# Editing an antibody against a STAS/SEC14 domain-containing protein

The target is a STAS/SEC14 domain-containing protein from an Anaerolineales bacterium, possibly just one domain of it.

Target sequence: MAHQFQMQDNGILYVKVSGDFTEAELEDYLTQLNAYLAPLSQDERLESFMDATELSNVSPNVRRAVNDFVKDPRFGKTAVYGTNRFVKVLIDFILRASGRTHMRYFTDKDAAWKWLENSN

Starting antibody Fv, with heavy (H:) and light (L:) chains each numbered sequentially: VH: QVQLVQSGAEVKKPGSSVKVSCKASGGSFSKRVVSWVRQAPGQGLEWMGRILPKFGTTNYAQKFQGRVTITADKSTSTAYMELSSLRSEDTAVYYCARNGVVTKGDTQNSWLAVWGQGTAVTVSS VL: DIQMTQSPSSLSASVGDRVTITCRASQSIDSKLSWYQQKPGKAPKLLIYAASSLQSGVPSRFSGSGSGTDFTLTITSLQPEDFATYYCQQSLNFISTFGQGTKVEIK

The predicted pose of the binder on its target:
Amino acid sequence: MAHQFQMQDNGILYVKVSGDFTEAELEDYLTQLNAYLAPLSQDERLESFMDATELSNVSPNVRRAVNDFVKDPRFGKTAVYGTNRFVKVLIDFILRASGRTHMRYFTDKDAAWKWLENSN
Amino acid sequence: QVQLVQSGAEVKKPGSSVKVSCKASGGSFSKRVVSWVRQAPGQGLEWMGRILPKFGTTNYAQKFQGRVTITADKSTSTAYMELSSLRSEDTAVYYCARNGVVTKGDTQNSWLAVWGQGTAVTVSS
Amino acid sequence: DIQMTQSPSSLSASVGDRVTITCRASQSIDSKLSWYQQKPGKAPKLLIYAASSLQSGVPSRFSGSGSGTDFTLTITSLQPEDFATYYCQQSLNFISTFGQGTKVEIK
């Protein structure tokens, strides 16, 4: 499976993405993600740690869907952890296109967790 | 600093249910796991289950699956544990505890950092 | 559920002694183990988390070690206030379990 979800005890959703992330995988991904959005109170946001260290490719249709999806106001801070230049370029593009400051790219895993945990 | 205050002692008959409350003060309630642990007289600690209030997600020890229900009310910062079909062996002190958590590298550690004062539940005919 | 086995079930020791308590998990729990002290009539108190990290305010005579399946709590100079029952707890996944406890009696 190209993705794994695990809710952490600090209320931050751990997401691992790996390999080729395709349109077929996106439907299951969004179904699982929506299950975490549904119970949120109006003032709560979903905070996530995305481990993208094993991500090799994202299909064009998935890239477009991600650009739309990151605009959902129910998302809070998202730390994207990666060591791959492809991931950095993708995240930089999303940040420029969306105008959102809730997503940050990290190469230091401990810094990513610290940033997420400092949100309260 | 976090404090947990539990509801008072209860005396129950076999076959009934008990619902113990655990009100948190200080710190963020919704983002931290609340766990429930019991201790029968002269016995050790027994982990019952947990809830993450933000998402309402619960996990129960297999022994209590089907008899325990753990809930949380985010608006009052209060967690609840309800144990049904009570038997005499359910006589115990019931504790709530709030988890501490730290993430370092690939490892997340969780522990019972803050404990409530305990609620004595006596099941007798 | 992961089973935790503590040994010994009880021990007697003198003030100043070095005391060790062991805890064994039925499968690897990495370093996801905590130690608690409980005195009669009181709620448990955290001593050690993450196998070896000392909780703030806990005396430095307490230490924890181990990883995987075998863990040790050590008291390097037993004091009269250390009379208590000690529990280990694993928190590898969402389901946690305690060891059965070790009662430490001061001679």
């Amino acid at each position: 499976m190209a993705h794994q979800f695990q809710m952490q005890d600090n209320g931050i959703l751990y997401v691992k993405v790996s390999g080729d992330f395709t349109e077929a995988e996106l439907e299951d991904y969004l179904t699982q993600l929506n299950a975490y959005l549904a119970p949120l109170s109006q003032d709560e946001r979903l905070e996530s740690f995305m481990d993208a260290t094993e991500l090799s490719n994202v299909s064009p249709n998935v890239r477009r869907a991600v650009n739309d999806f990151v605009k959902d106001p129910r998302f809070g801070k998202t730390a994207v952890y990666g060591t791959n230049r492809f991931v950095k370029v993708l995240i930089d593009f999303i940040l420029r296109a969306s105008g959102r400051t809730h997503m940050r790219y990290f190469t230091d895993k401990d810094a990513a967790w610290k940033w997420l945990e400092n949100s309260n | 600093q976090v404090q947990l205050v539990q509801s008072g002692a209860e005396v129950k008959k076999p076959g009934s249910s008990v619902k113990v409350s655990c009100k948190a003060s200080g710190g963020s309630f919704s983002k931290r796991v609340v766990s429930w642990v019991r201790q029968a007289p002269g016995q050790g600690l027994e982990w019952m289950g947990r809830i993450l209030p933000k998402f309402g997600t619960t996990n129960y020890a297999q022994k209590f699956q089907g008899r325990v229900t753990i809930t949380a009310d985010k608006s009052t910062s209060t967690a609840y544990m309800e144990l049904s079909s009570l038997r005499s062996e359910d006589t115990a002190v019931y504790y709530c505890a709030r988890n501490g958590v730290v993430t370092k590298g690939d490892t997340q550690n969780s522990w019972l950092a803050v404990w409530g004062q305990g609620t004595a539940v006596t099941v007798s005919s | 559920d992961i089973q935790m086995t503590q040994s010994p079930s009880s021990l007697s020791a003198s003030v100043g002694d070095r005391v060790t308590i062991t805890c064994r998990a039925s499968q690897s729990i990495d370093s996801k183990l905590s130690w608690y002290q409980q005195k009669p009539g009181k709620a448990p108190k955290l001593l050690i988390y993450a196998a070896s990290s000392l909780q703030s305010g806990v005396p430095s005579r307490f230490s924890g070690s181990g990883s995987g399946t075998d863990f040790t709590l050590t008291i390097t100079s037993l004091q009269p206030e250390d009379f208590a029952t000690y529990y280990c707890q694993q928190s590898l996944n969402f389901i946690s379990t305690f060891g059965q406890g070790t009662k430490v009696e001061i001679k």

Every structure and effect described here comes from computational prediction, not from measurement.

## Design 1

How does H:S30R + H:R32E stack up against the starting antibody on predicted binding? It comes out ahead and becomes the parent, the design that further edits build on.

In CDR-H1, H:S30 hydrogen-bonds to target E44. Arginine, longer and positively charged, forms salt bridges with both D43 and E44 on that acidic loop. Position H:32 goes from grazing target D9 and N10 to having no stable contact. The salt bridges plausibly outweigh a few hydrogen bonds lost by CDR-H3, though neither edit is tested alone.

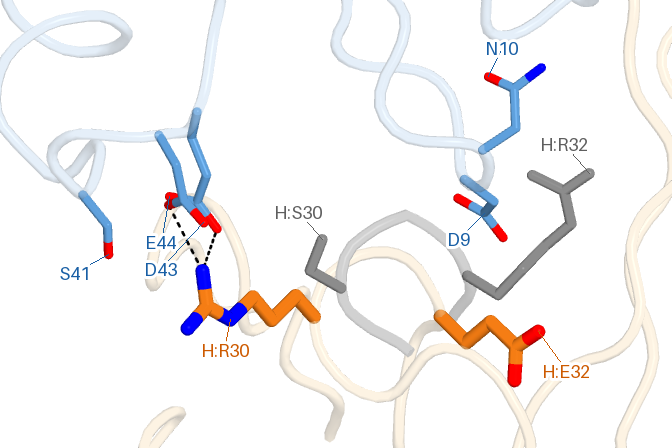
H:S30R + H:R32E near target D9, D43 and E44, with old side chains gray, new ones orange and target residues blue. These views use one predicted model apiece and draw its polar contacts as dashes; the text follows the consensus of the predictions, so the two can differ.

## Design 2

Is H:T103W + H:G105E bad news for predicted binding? Yes, very, and the parent stays.

In the parent's CDR-H3, H:T103 rests against W113 on a target helix, and the H:G105 backbone hydrogen-bonds to the same residue. The variant cannot be placed reliably, so crowding by the larger side chains is only a guess.

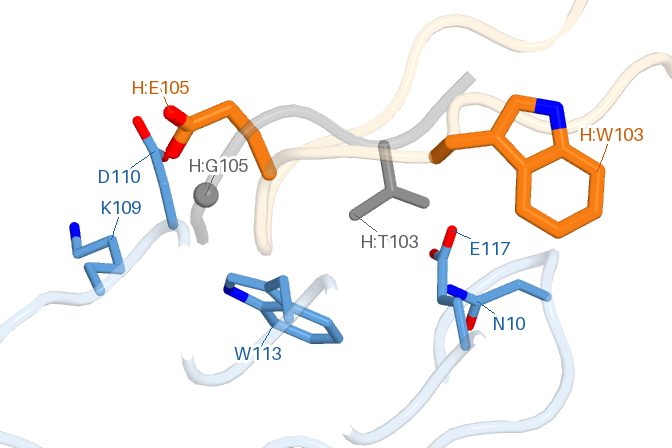
H:G105E + H:T103W with target D110, W113 and E117.

## Design 3

What happens to predicted affinity with H:T103I + H:N109T? It rises, and this design becomes the parent.

Isoleucine keeps threonine's branched shape but is wholly nonpolar. It holds on to target W113 and also reaches Q8, while the H:G105 backbone regains a hydrogen bond to target D110. H:109 makes no lasting contact before or after, so a snugger fit at H:103 is the likelier explanation.

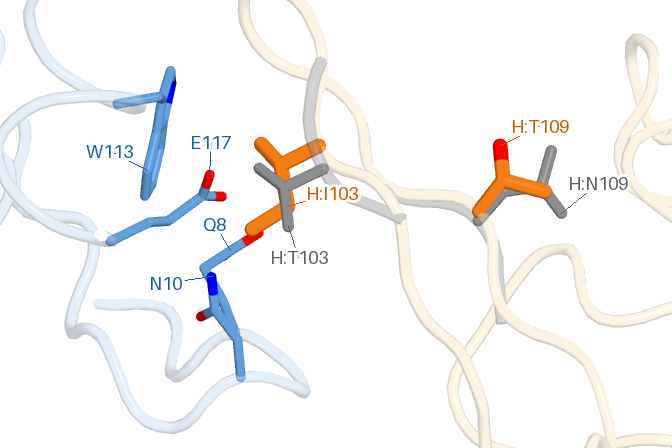
H:T103I + H:N109T with target Q8 and W113.

## Design 4

Where does H:E32L + H:R50Y stand against the parent on modelled binding? Behind it, so both edits are dropped.

H:R50 in CDR-H2 forms a salt bridge with target D9, whereas tyrosine offers only a hydrogen bond. H:32 has little contact either way, but the neighbouring H:K31 loses its salt bridge to target E47. Giving up these charge pairs probably accounts for the decline.

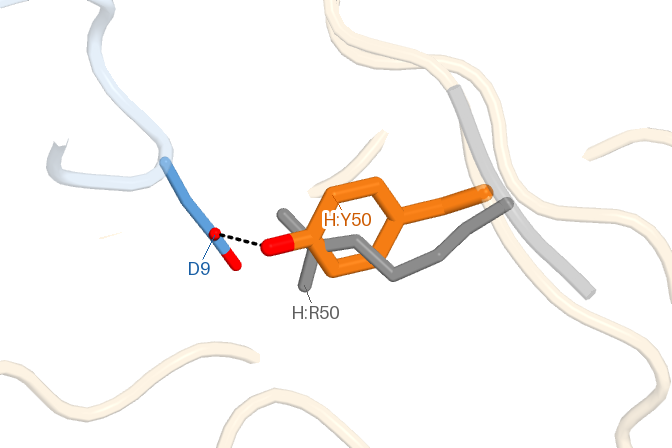
H:R50Y beside target D9.

## Design 5

Does H:R30T + H:F55Y + H:V101Q + H:Q108N spell trouble for predicted binding? Yes, it falls sharply, and the parent stands.

H:T30 gives up the salt bridges to target D43 and E44. H:F55, in CDR-H2, nestles among target M7, G11, Y36, P39, L40 and L46; tyrosine keeps most of this and hydrogen-bonds to the G11 backbone, but loses P39. In CDR-H3, H:Q101 leaves target D9 and N10, and the shorter H:N108 only skims Q8 and D9. No single loss can take the blame.

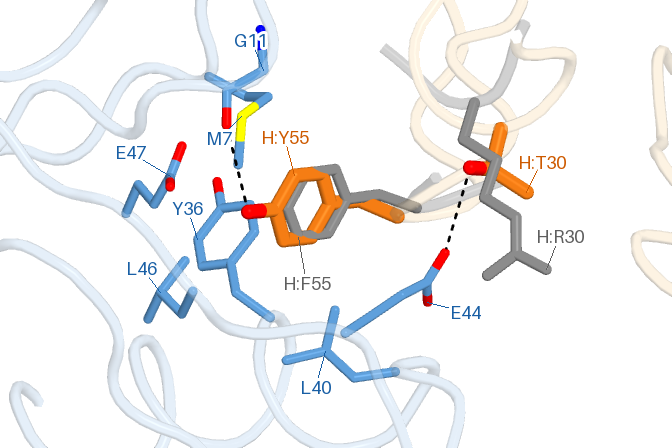
H:F55Y + H:R30T with target M7, G11, Y36, L40, E44 and L46.

## Design 6

How does predicted affinity respond to H:L52V + H:I103L + H:K104M + H:S110A? It drops steeply, and nothing is kept.

In the parent, H:L52 of CDR-H2 leans on target M7 and H:I103 on Q8 and W113, while H:K104 and H:S110 lightly brush target D110 and D9, respectively. The edits look conservative, but the variant has no dependable pose to show which matters.

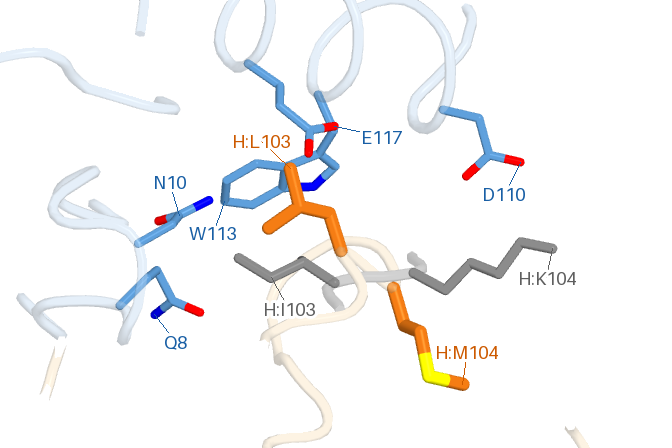
H:I103L + H:K104M with target Q8, D110 and W113.

## Design 7

How does H:N99E + H:D106Y compare with the parent on computed binding? It trails far behind and is set aside.

In CDR-H3, H:N99 just reaches target D9, and glutamate puts a negative charge beside that aspartate. H:Y106 lies against target K109 and W113 but cannot keep aspartate's salt bridge to K109. CDR-H1 also loses salt bridges to target D43 and E47. Poorer charge matching is the likely cause.

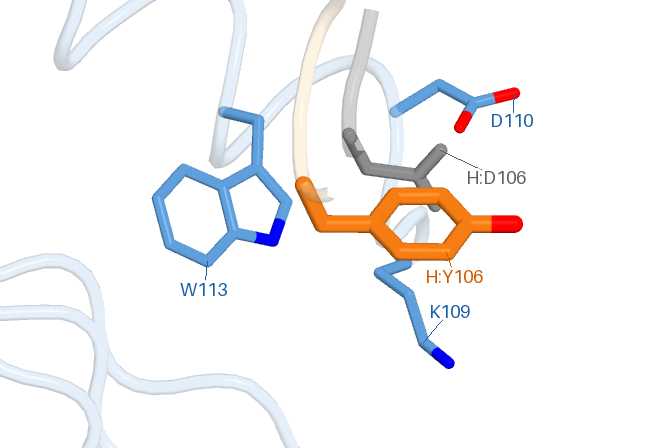
H:D106Y with target K109 and W113, the old binder laid onto the new pose.

## Design 8

Is H:L52G + H:S110N a setback for predicted binding? Yes, a large one, so the parent remains.

Glycine removes the side chain that meets target M7, and asparagine adds bulk at H:110, close to target D9. Losing the nonpolar contact could matter, but no trustworthy model of the complex emerges to confirm it.

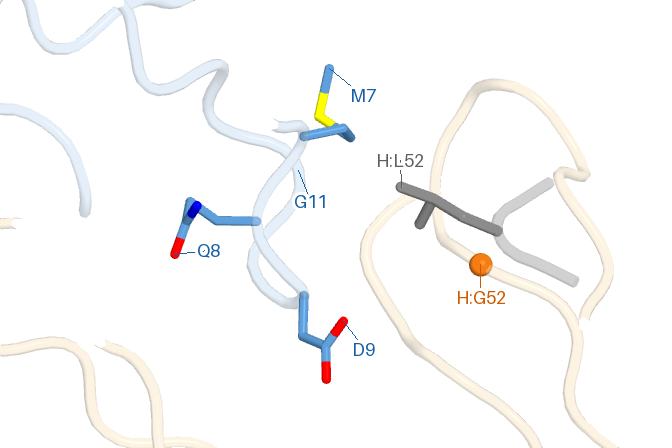
H:L52G with target M7, Q8, D9 and G11.

## Design 9

Which way does H:K31R + H:I103N + H:D106R + H:Q108N move predicted affinity? Far down, and the edits are discarded.

All four positions engage the target in the parent: H:K31 pairs with E47, H:I103 touches Q8 and W113, H:D106 pairs with K109, and H:Q108 hydrogen-bonds to D9. Arginine at H:106 might repel target K109, but the variant's placement is too uncertain to tell.

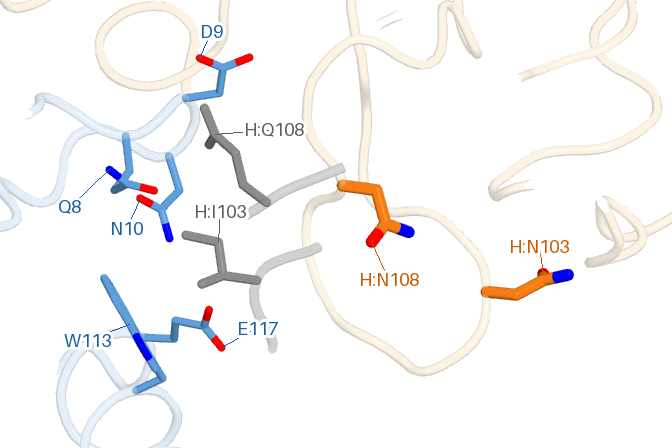
H:Q108N + H:I103N with target Q8, D9 and W113, the variant laid onto the parent's pose.

## Design 10

How does H:S28N + H:N99Q + L:L92Y + L:F94P measure up on predicted binding? It beats the parent and replaces it.

Glutamine is one carbon longer than asparagine, and H:Q99 turns a glancing contact with target D9 into a hydrogen bond, without the charge that glutamate brought. H:28 in CDR-H1 and L:92 in CDR-L3 make no persistent contact before or after, and L:P94 loses phenylalanine's faint contacts with target Q6, M7 and D9. The new bond is the clearest candidate for the gain, which comes even though H:D106 now sits near the like-charged target D51.

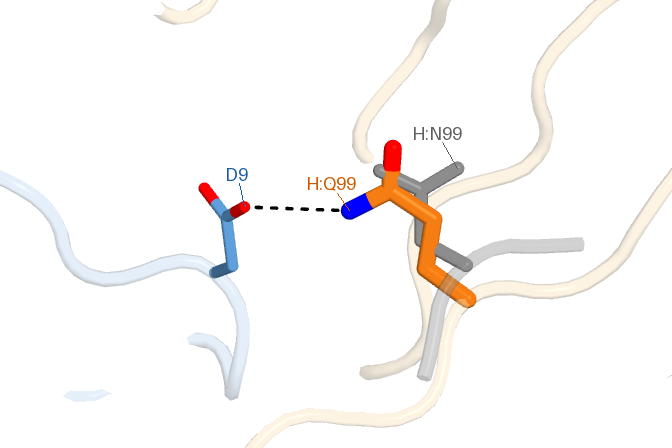
H:N99Q beside target D9.

## Design 11

Is H:R30Y + H:V101H bad for modelled binding? Yes, severely, and the parent is retained.

Tyrosine at H:30 loses both salt bridges and scarcely meets target E44. H:V101 fits against target D9 and N10, but histidine keeps only N10. Framework residue H:K74 also loses its hydrogen bond to target S41. Rings seem to be poor substitutes at one or both sites.

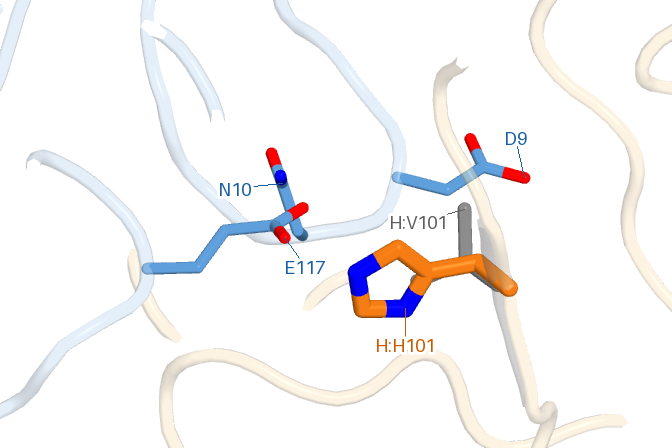
H:V101H with target D9 and N10.

## Design 12

What does H:R30S + H:K31R + H:V33A + H:G105E do to predicted affinity? It lowers it greatly, leaving the parent in place.

H:S30 manages only a hydrogen bond to target E44. H:R31, though still positive, loses lysine's salt bridge to target E47, which H:K54 picks up. Alanine at H:33 hardly reaches target D9, where valine sat firmly, and H:E105 brings a negative charge close to target D110. Any of these could contribute.

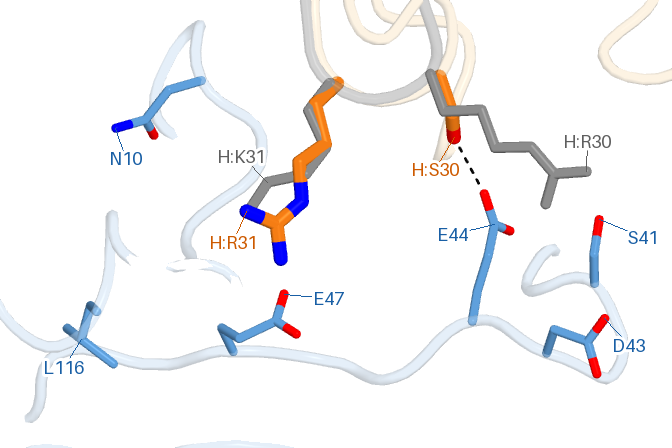
H:K31R + H:R30S with target N10, D43, E44 and E47.

## Design 13

Where does H:R30H + H:I103R land on predicted binding? Far behind the parent, which carries on.

H:H30 hydrogen-bonds to target E44 in place of arginine's salt bridges. H:R103 stays against target W113 and gains salt bridges to D110 and E117, but it leaves Q8, and the H:G105 backbone loses its hydrogen bonds to target D110 and W113. New charge pairs apparently do not make up for these losses.

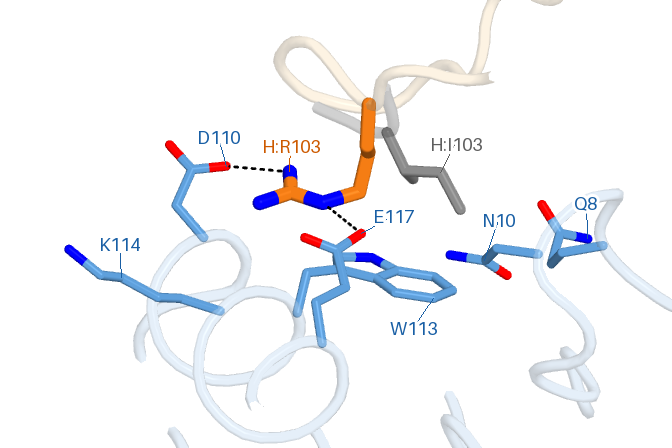
H:I103R with target Q8, D110, W113 and E117.

## Design 14

Does H:I103Y + H:Q108R hurt predicted binding? Yes, heavily, so neither edit is kept.

H:Y103 trades target Q8 and W113 for hydrogen bonds to N10 and E117. H:R108 abandons target Q8 and D9 to lie against W113 and pair with E117. The H:G105 backbone bonds vanish again, suggesting that the larger side chains disturb how CDR-H3 sits on the helix.

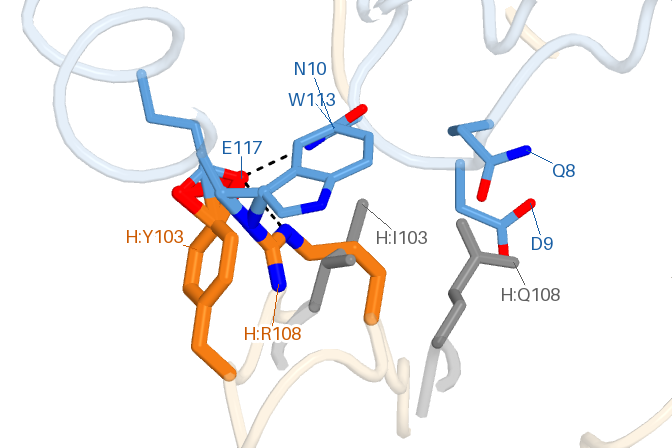
H:Q108R + H:I103Y with target Q8, D9, N10, W113 and E117.

## Design 15

How does predicted affinity change with H:L52F + H:D106K? It falls a long way, and the parent holds.

H:F52 contacts target D9 and G11 instead of M7, while H:F55 loses G11, perhaps displaced by the new ring. H:K106 escapes the like charge of target D51 and touches Y14, but forfeits the salt bridge to K109. H:K31 also loses its pairing with target E47.

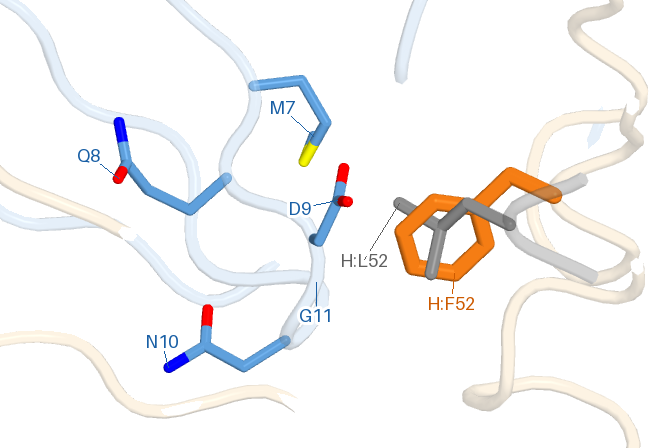
H:L52F with target M7, D9 and G11.

## What the predictions favor

Design 10 is the best overall, with a confidently modelled interface and predicted binding far better than the start's. It carries H:S28N + H:S30R + H:R32E + H:N99Q + H:T103I + H:N109T + L:L92Y + L:F94P.

Final sequence: VH: QVQLVQSGAEVKKPGSSVKVSCKASGGNFRKEVVSWVRQAPGQGLEWMGRILPKFGTTNYAQKFQGRVTITADKSTSTAYMELSSLRSEDTAVYYCARQGVVIKGDTQTSWLAVWGQGTAVTVSS VL: DIQMTQSPSSLSASVGDRVTITCRASQSIDSKLSWYQQKPGKAPKLLIYAASSLQSGVPSRFSGSGSGTDFTLTITSLQPEDFATYYCQQSYNPISTFGQGTKVEIK

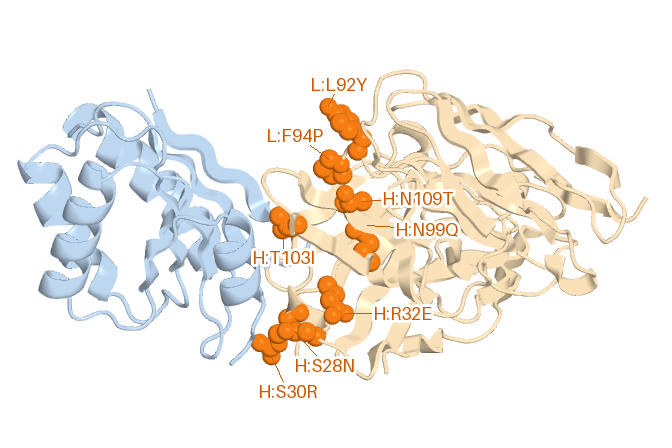
The whole final complex, with the target pale blue, the binder pale orange and side chains that differ from the start as orange spheres.

The heavy chain carries the interface. Since edits always come in groups, the preference at each position is an inference.

The predictions favor positive charges along the target's acidic D43, E44 and E47, supplied by H:R30, H:K31 and H:K74. Target D9 is best surrounded by a salt bridge from H:R50, neutral hydrogen-bonding groups at H:Q99, H:Q108 and H:S110, and compact valines at H:33 and H:101.

Nonpolar side chains suit the patch around target M7, with H:L52 against the methionine, H:F55 reaching across to Y36, P39, L40 and L46, and H:K54 alongside, bonding to the backbone of target R45. At the target helix, the preferred arrangement is H:I103 against W113, H:G105 bonding through its backbone, and H:D106 paired with K109.

The predictions argue against negative charges beside target D9 or D110, replacing H:R30 or H:D106, resizing H:L52, and putting very large side chains at H:103, even when they make new contacts.